Client: The target is a bacterial RNA polymerase sigma factor of the sigma-70 family: MNKGLDKYLEEIGKAKLLTIDEELELVKAVQQKGTDCDEMKQLEKASARFVVSVANQYKDKGLTLMELVDAGMVGLRRAAMKYDLKTDFKFIAYAVWWIRQAIIQAIEEKK

The starting binder is: SEEEEEEAYINFMINFFGNVDVSDEEEGMKEFEEALEKWVEELRKQGFSEETIEELKKLARRDVPKLLKKLKEQQQ

Co-folded model of the target and the binder:
Amino acid sequence: MNKGLDKYLEEIGKAKLLTIDEELELVKAVQQKGTDCDEMKQLEKASARFVVSVANQYKDKGLTLMELVDAGMVGLRRAAMKYDLKTDFKFIAYAVWWIRQAIIQAIEEKK
Amino acid sequence: SEEEEEEAYINFMINFFGNVDVSDEEEGMKEFEEALEKWVEELRKQGFSEETIEELKKLARRDVPKLLKKLKEQQQ
Repeated sequence: MNKGLDKYLEEIGKAKLLTIDEELELVKAVQQKGTDCDEMKQLEKASARFVVSVANQYKDKGLTLMELVDAGMVGLRRAAMKYDLKTDFKFIAYAVWWIRQAIIQAIEEKK
Repeated sequence: SEEEEEEAYINFMINFFGNVDVSDEEEGMKEFEEALEKWVEELRKQGFSEETIEELKKLARRDVPKLLKKLKEQQQ
């Protein structure tokens, strides 16, 4: 039994959805500071359950779940830097496409 | 509740944009309409009111075309 993975999954399942204003504040800060900042860590924590949800669709493809999640976080960071702050749709809805593309790329690169 | 509605909305967006090919907007919109019909049935099974379902449909119809266009533009 992988207790570290189980603990991680339990903790991210408790995270509350960010409002659109909360998302915008974090994404704006990330775009100003780059992805190596506390705001990116907060965005990753709030988004982690969605990254896991996408990663689960690719289990059994040659990477562990955590490798898939790590790849998805690369996609999340790309989305944060590319998101148009003037839009009126949720950041996470935009980000999910980037998360998936990064996971697919990681799977292909492992071959 | 508003949290349940937002969760349902985000889950729909995750499932849809996780499977769509954004390079063909016309096909993406066809896939969206099909997914929307299935999602409405799921929302009814979960007990959401028809009023809430209509609000969620309107929101998806507002947001999905904008997202498809934005993602197509950004993928090069």

Consultant: All structures here, and all judgements of whether binding rises, falls or holds, are computed rather than measured.

Client: What's the verdict on Leu67→Ile in the binder?

Consultant: Favourable: predicted binding improves, making this the incumbent. Like leucine, isoleucine in helix 3 rests against target Phe89, Ala93 and Tyr94, while binder Ile10 gains target Leu17. The branched shape may fit this hydrophobic patch better, though the contacts hardly explain the gain.

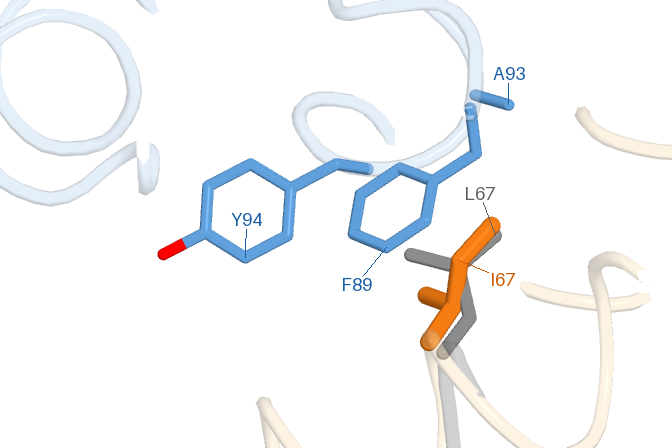
Leu67→Ile beside target Phe89, Ala93 and Tyr94, with the old side chain gray, the new orange and target residues blue. In every panel, a dashed line is a polar contact in that particular model; the description keeps to bonds found in a majority of the models.

Client: If you tried Ile10→Ala with Gln74→Asn, what would you anticipate?

Consultant: A predicted decline. Alanine in helix 1 loses target Phe50 and Ile92. Asparagine in helix 3 still hydrogen-bonds to target Tyr94, but no longer to the Lys82 backbone. Either shortening could be responsible.

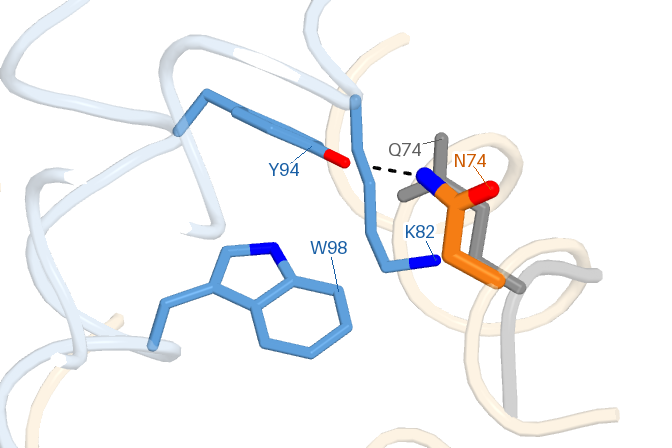
Gln74→Asn with target Lys82, Tyr94 and Trp98.

Client: Would Ile14→Trp with Gln74→Val bind less well than the incumbent?

Consultant: Yes, less well, by prediction. Tryptophan in helix 1 adds target Ser53 and Val54 to Phe50 and Val96. Valine keeps only target Trp98 and cannot form glutamine's hydrogen bonds, a loss that may outweigh the added contact.

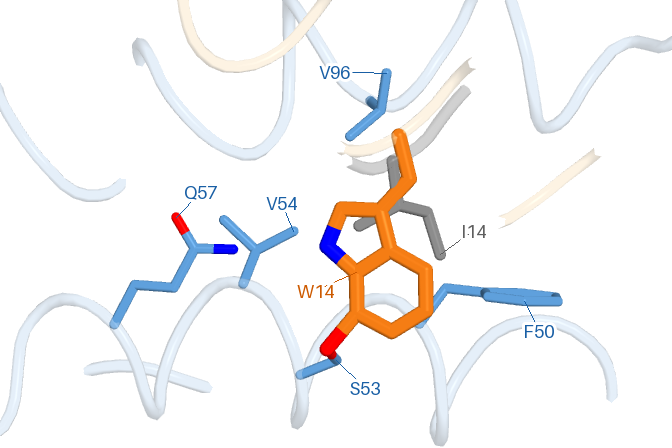
Ile14→Trp with target Phe50, Ser53, Val54 and Val96.

Client: Characterise the outcome of Arg62→Trp with Gln74→Arg.

Consultant: Greatly impaired binding is predicted. Tryptophan in helix 3 hydrogen-bonds to target Asp88 but lacks arginine's complementary charge. Arg74 keeps the bond to the target's Lys82 backbone, yet loses Tyr94 and brings positive charge near that lysine. Both could contribute.

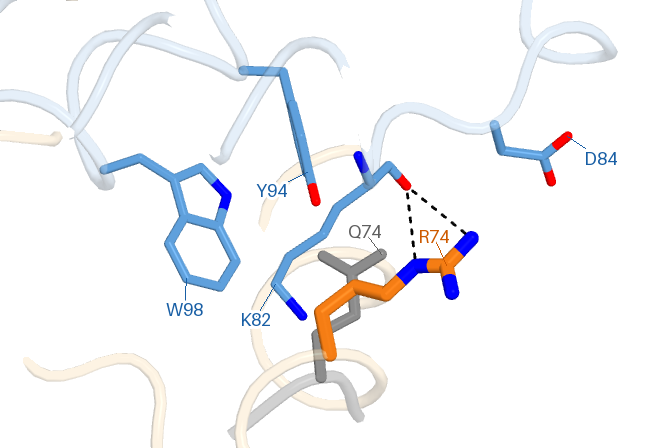
Gln74→Arg with target Lys82, Asp84, Tyr94 and Trp98.

Client: What's the verdict on Glu7→Lys, Ile14→Arg and Gly18→Lys?

Consultant: Unfavourable, with much weaker predicted binding. Position 7 loses its salt bridge to target Arg49, and Arg14 puts a charge against hydrophobic target Phe50 and Val96. Both look costly, although Lys18 gains target Gln57.

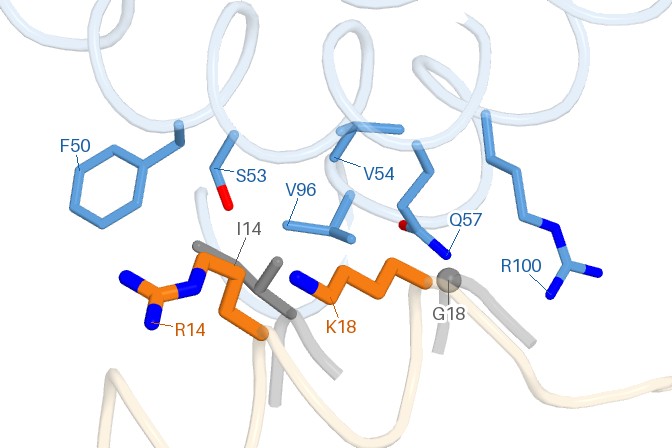
Ile14→Arg and Gly18→Lys with target Phe50, Gln57, Val96 and Arg100.

Client: What would you anticipate from Glu7→Lys with Arg62→Glu?

Consultant: A decline in modelled binding. The links to target Arg49 and Asp88 vanish, and neither new side chain finds a lasting partner. Each now shares its former partner's charge, so repulsion is plausible.

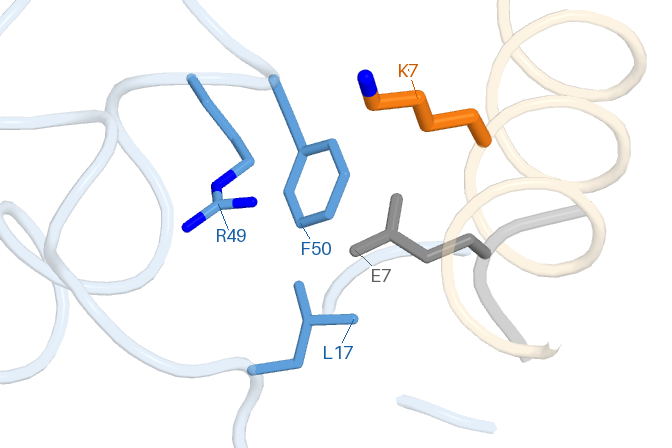
Glu7→Lys with target Leu17, Arg49 and Phe50.

Client: Would Lys66→Ile with Leu71→Trp bind less well?

Consultant: Yes, far less well in the prediction. In helix 3, isoleucine keeps target Phe89 but forfeits the Asp88 salt bridge. Leu71 lies among target Tyr94, Trp97 and Trp98, whereas tryptophan meets only Trp97, perhaps being too bulky to nestle there.

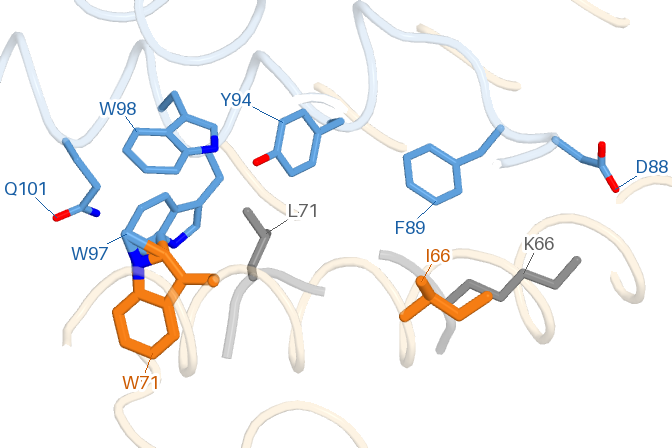
Leu71→Trp and Lys66→Ile with target Asp88, Phe89, Tyr94, Trp97 and Trp98.

Client: Characterise Glu3→Lys with Val22→Ile.

Consultant: Improved predicted binding, and both replacements join the incumbent. Position 3 has no persistent target contact either way. Loop residue 22 stays against target Trp97, where isoleucine may cover more of the ring, but the contacts don't show which replacement helps.

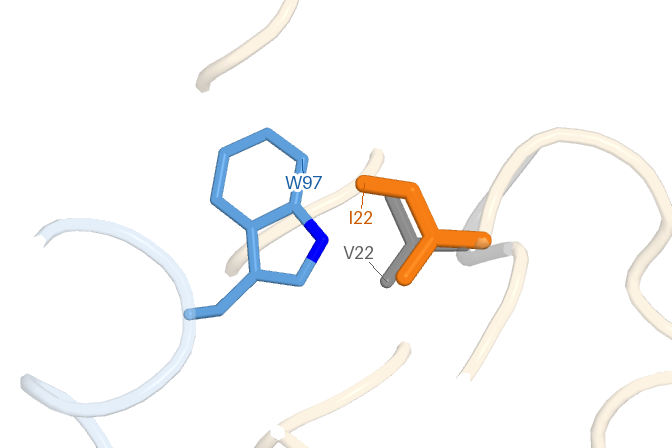
Val22→Ile with target Trp97.

Client: What's the verdict on Asn11→Tyr?

Consultant: Neutral. Predicted binding is about the same, so the incumbent stays. Tyrosine in helix 1 reaches target Phe50 and Ser53, where asparagine has no stable contact, but binder Ile10 loses target Lys90. Extra contact need not pay.

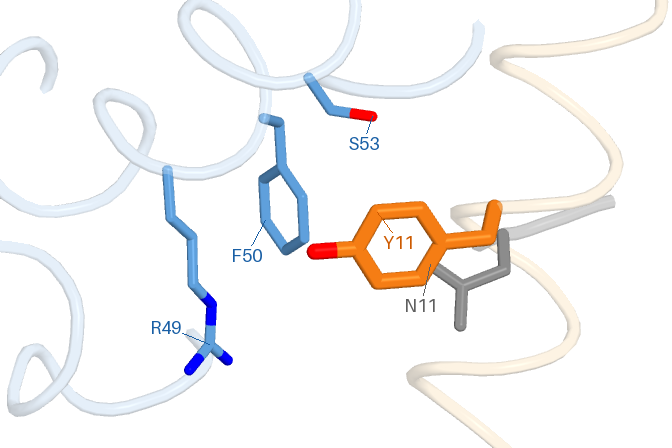
Asn11→Tyr with target Arg49, Phe50 and Ser53.

Client: And if you tried Asn11→Tyr with Gly18→Thr?

Consultant: A predicted improvement, and both are kept. Tyr11 meets target Phe50. Threonine in helix 1 retains glycine's backbone bond to target Arg100 and adds Gln57 and Tyr58, while binder Phe17 gains its own backbone bond to Arg100. Since tyrosine alone is neutral, threonine probably supplies the gain, possibly in concert with it.

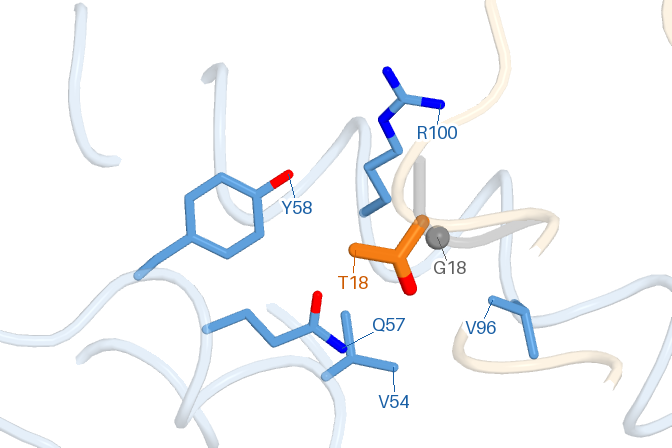
Gly18→Thr with target Val54, Gln57, Tyr58 and Arg100.

Client: Would Glu7→Leu, Asn19→Lys and Gln75→Ala bind less well than the incumbent?

Consultant: No, it is predicted to bind better, and all three carry forward. Leu7 trades the salt bridge with target Arg49 for hydrophobic contact with Leu17 and Phe50, so that bridge seems replaceable. Lys19 only grazes target Arg100, and Ala75 keeps target Trp97. Binder Thr18 also shifts from target Tyr58 to Val54 and hydrogen-bonds to Gln57. The credit cannot be divided.

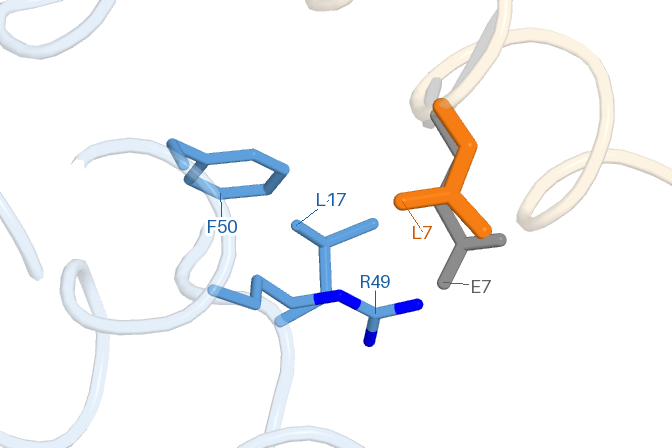
Glu7→Leu with target Leu17, Arg49 and Phe50.

Client: Characterise Leu71→Val.

Consultant: Essentially unchanged predicted binding, so leucine stays. Valine still touches target Tyr94, Trp97 and Trp98, suggesting that this aromatic cluster accepts a smaller aliphatic side chain.

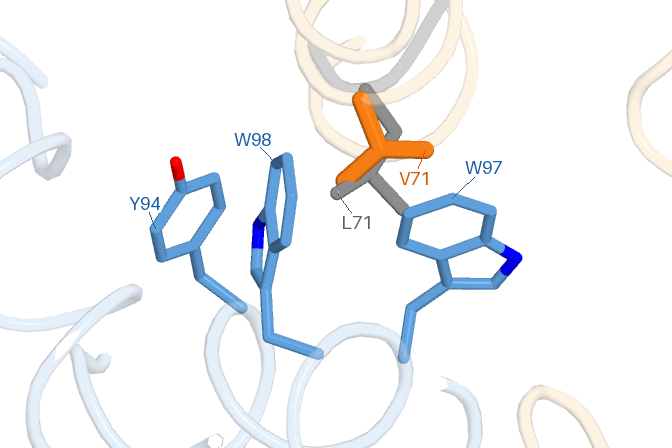
Leu71→Val with target Tyr94, Trp97 and Trp98.

Client: What's the verdict on Glu6→Met, Ile22→Lys and Ile67→Val?

Consultant: Unfavourable, with far weaker predicted binding. Methionine in helix 1 loses the salt bridge to target Lys90, lysine sets a charge beside target Trp97, and valine loses target Ala93 and Tyr94. Binder Leu71 and Gln74 shed contacts too, so helix 3 may be less well seated.

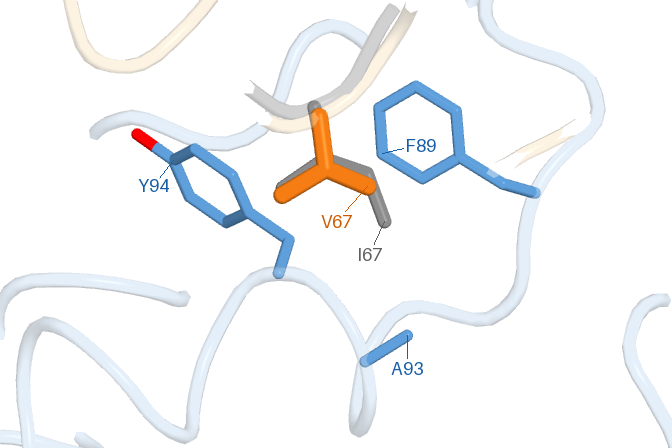
Ile67→Val with target Phe89, Ala93 and Tyr94.

Client: What would you anticipate from Phe17→Leu with Lys70→Arg?

Consultant: A computed decline. Arginine in helix 3 preserves the salt bridge to target Asp84. The new leucine still touches target Val96, but binder residues 17 and 20 both lose backbone bonds to target Arg100. The phenyl ring may help position that stretch, though this round doesn't isolate it.

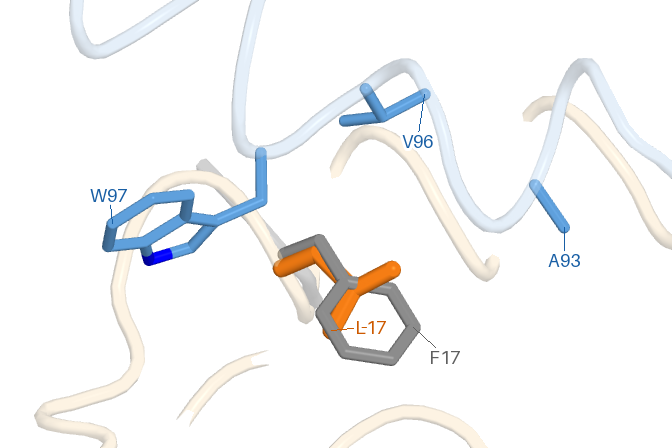
Phe17→Leu with target Ala93, Val96 and Trp97.

Client: Would Glu6→Val with Leu7→Ile bind less well?

Consultant: No, about as well by prediction, and the incumbent stands. Valine touches target Leu17 and Lys90 without the salt bridge, while isoleucine loses target Phe50 and only brushes Leu17 and Arg49. This end of helix 1 appears tolerant.

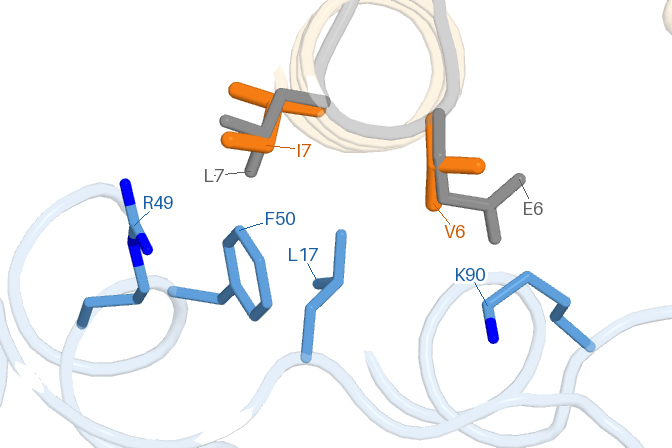
Glu6→Val and Leu7→Ile with target Leu17, Arg49, Phe50 and Lys90.

Client: Characterise Ile14→Phe, Phe17→Met and Lys66→Arg.

Consultant: Severely impaired binding is predicted. Arg66 keeps target Asp88 and Phe89, but Met17 loses the backbone bond to target Arg100. Phe14 adds target Ser53, while binder Glu6, Leu7 and Thr18 lose contacts, hinting that its bulk displaces helix 1.

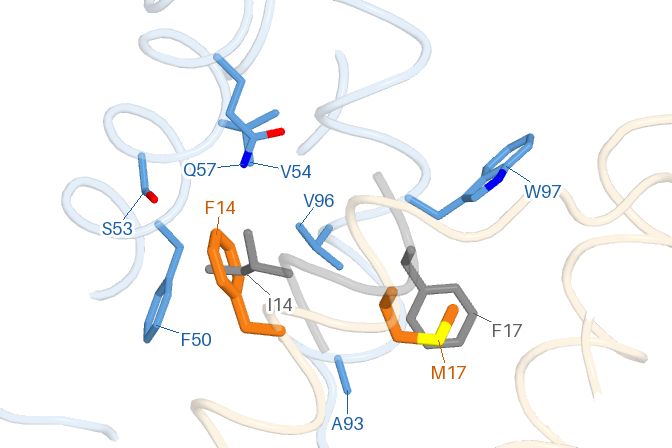
Ile14→Phe and Phe17→Met with target Phe50, Ser53, Val54, Val96 and Trp97.

Client: Which design is best overall?

Consultant: The incumbent, carrying Glu3→Lys, Glu7→Leu, Asn11→Tyr, Gly18→Thr, Asn19→Lys, Val22→Ile, Leu67→Ile and Gln75→Ala. Its modelled interface is confident, and it is predicted to bind far better than the start: SEKEEELAYIYFMINFFTKVDISDEEEGMKEFEEALEKWVEELRKQGFSEETIEELKKLARRDVPKILKKLKEQAQ

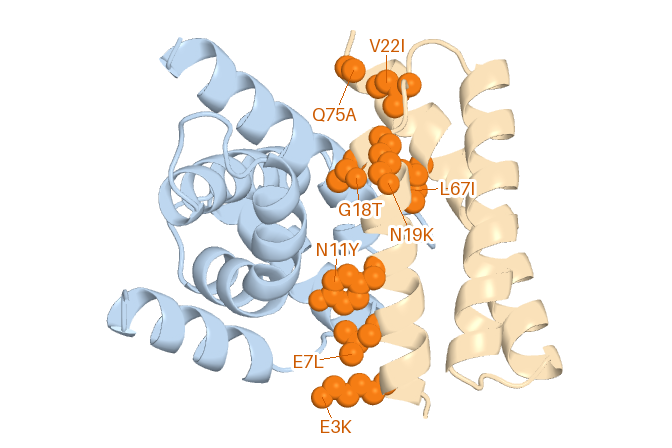
The final complex, with the target pale blue, the binder pale orange and changed side chains as orange spheres.

Client: So what does this target want from a binder?

Consultant: The predictions favour aliphatic side chains against its aromatic surface. That means binder Ile10 and Ile14 at target Phe50, Ile22 at Trp97, Ile67 across Phe89, Ala93 and Tyr94, and leucine or valine at binder position 71, among Tyr94, Trp97 and Trp98.

Around that core, they favour binder Thr18 at target Gln57, and Phe17 in the stretch whose backbone bonds to target Arg100. They also favour positive residues at binder positions 62, 66 and 70, facing target Asp88 and Asp84, and binder Gln74 linking target Lys82 and Tyr94. Binder positions 6, 7 and 11 allow more latitude.

They disfavour aromatic bulk at binder positions 14 and 71, positive charge at 7, 14 and 22, shortening 10 or 67, and replacing Phe17, Arg62 or Gln74. Those warnings all come from combined replacements, so each is an inference.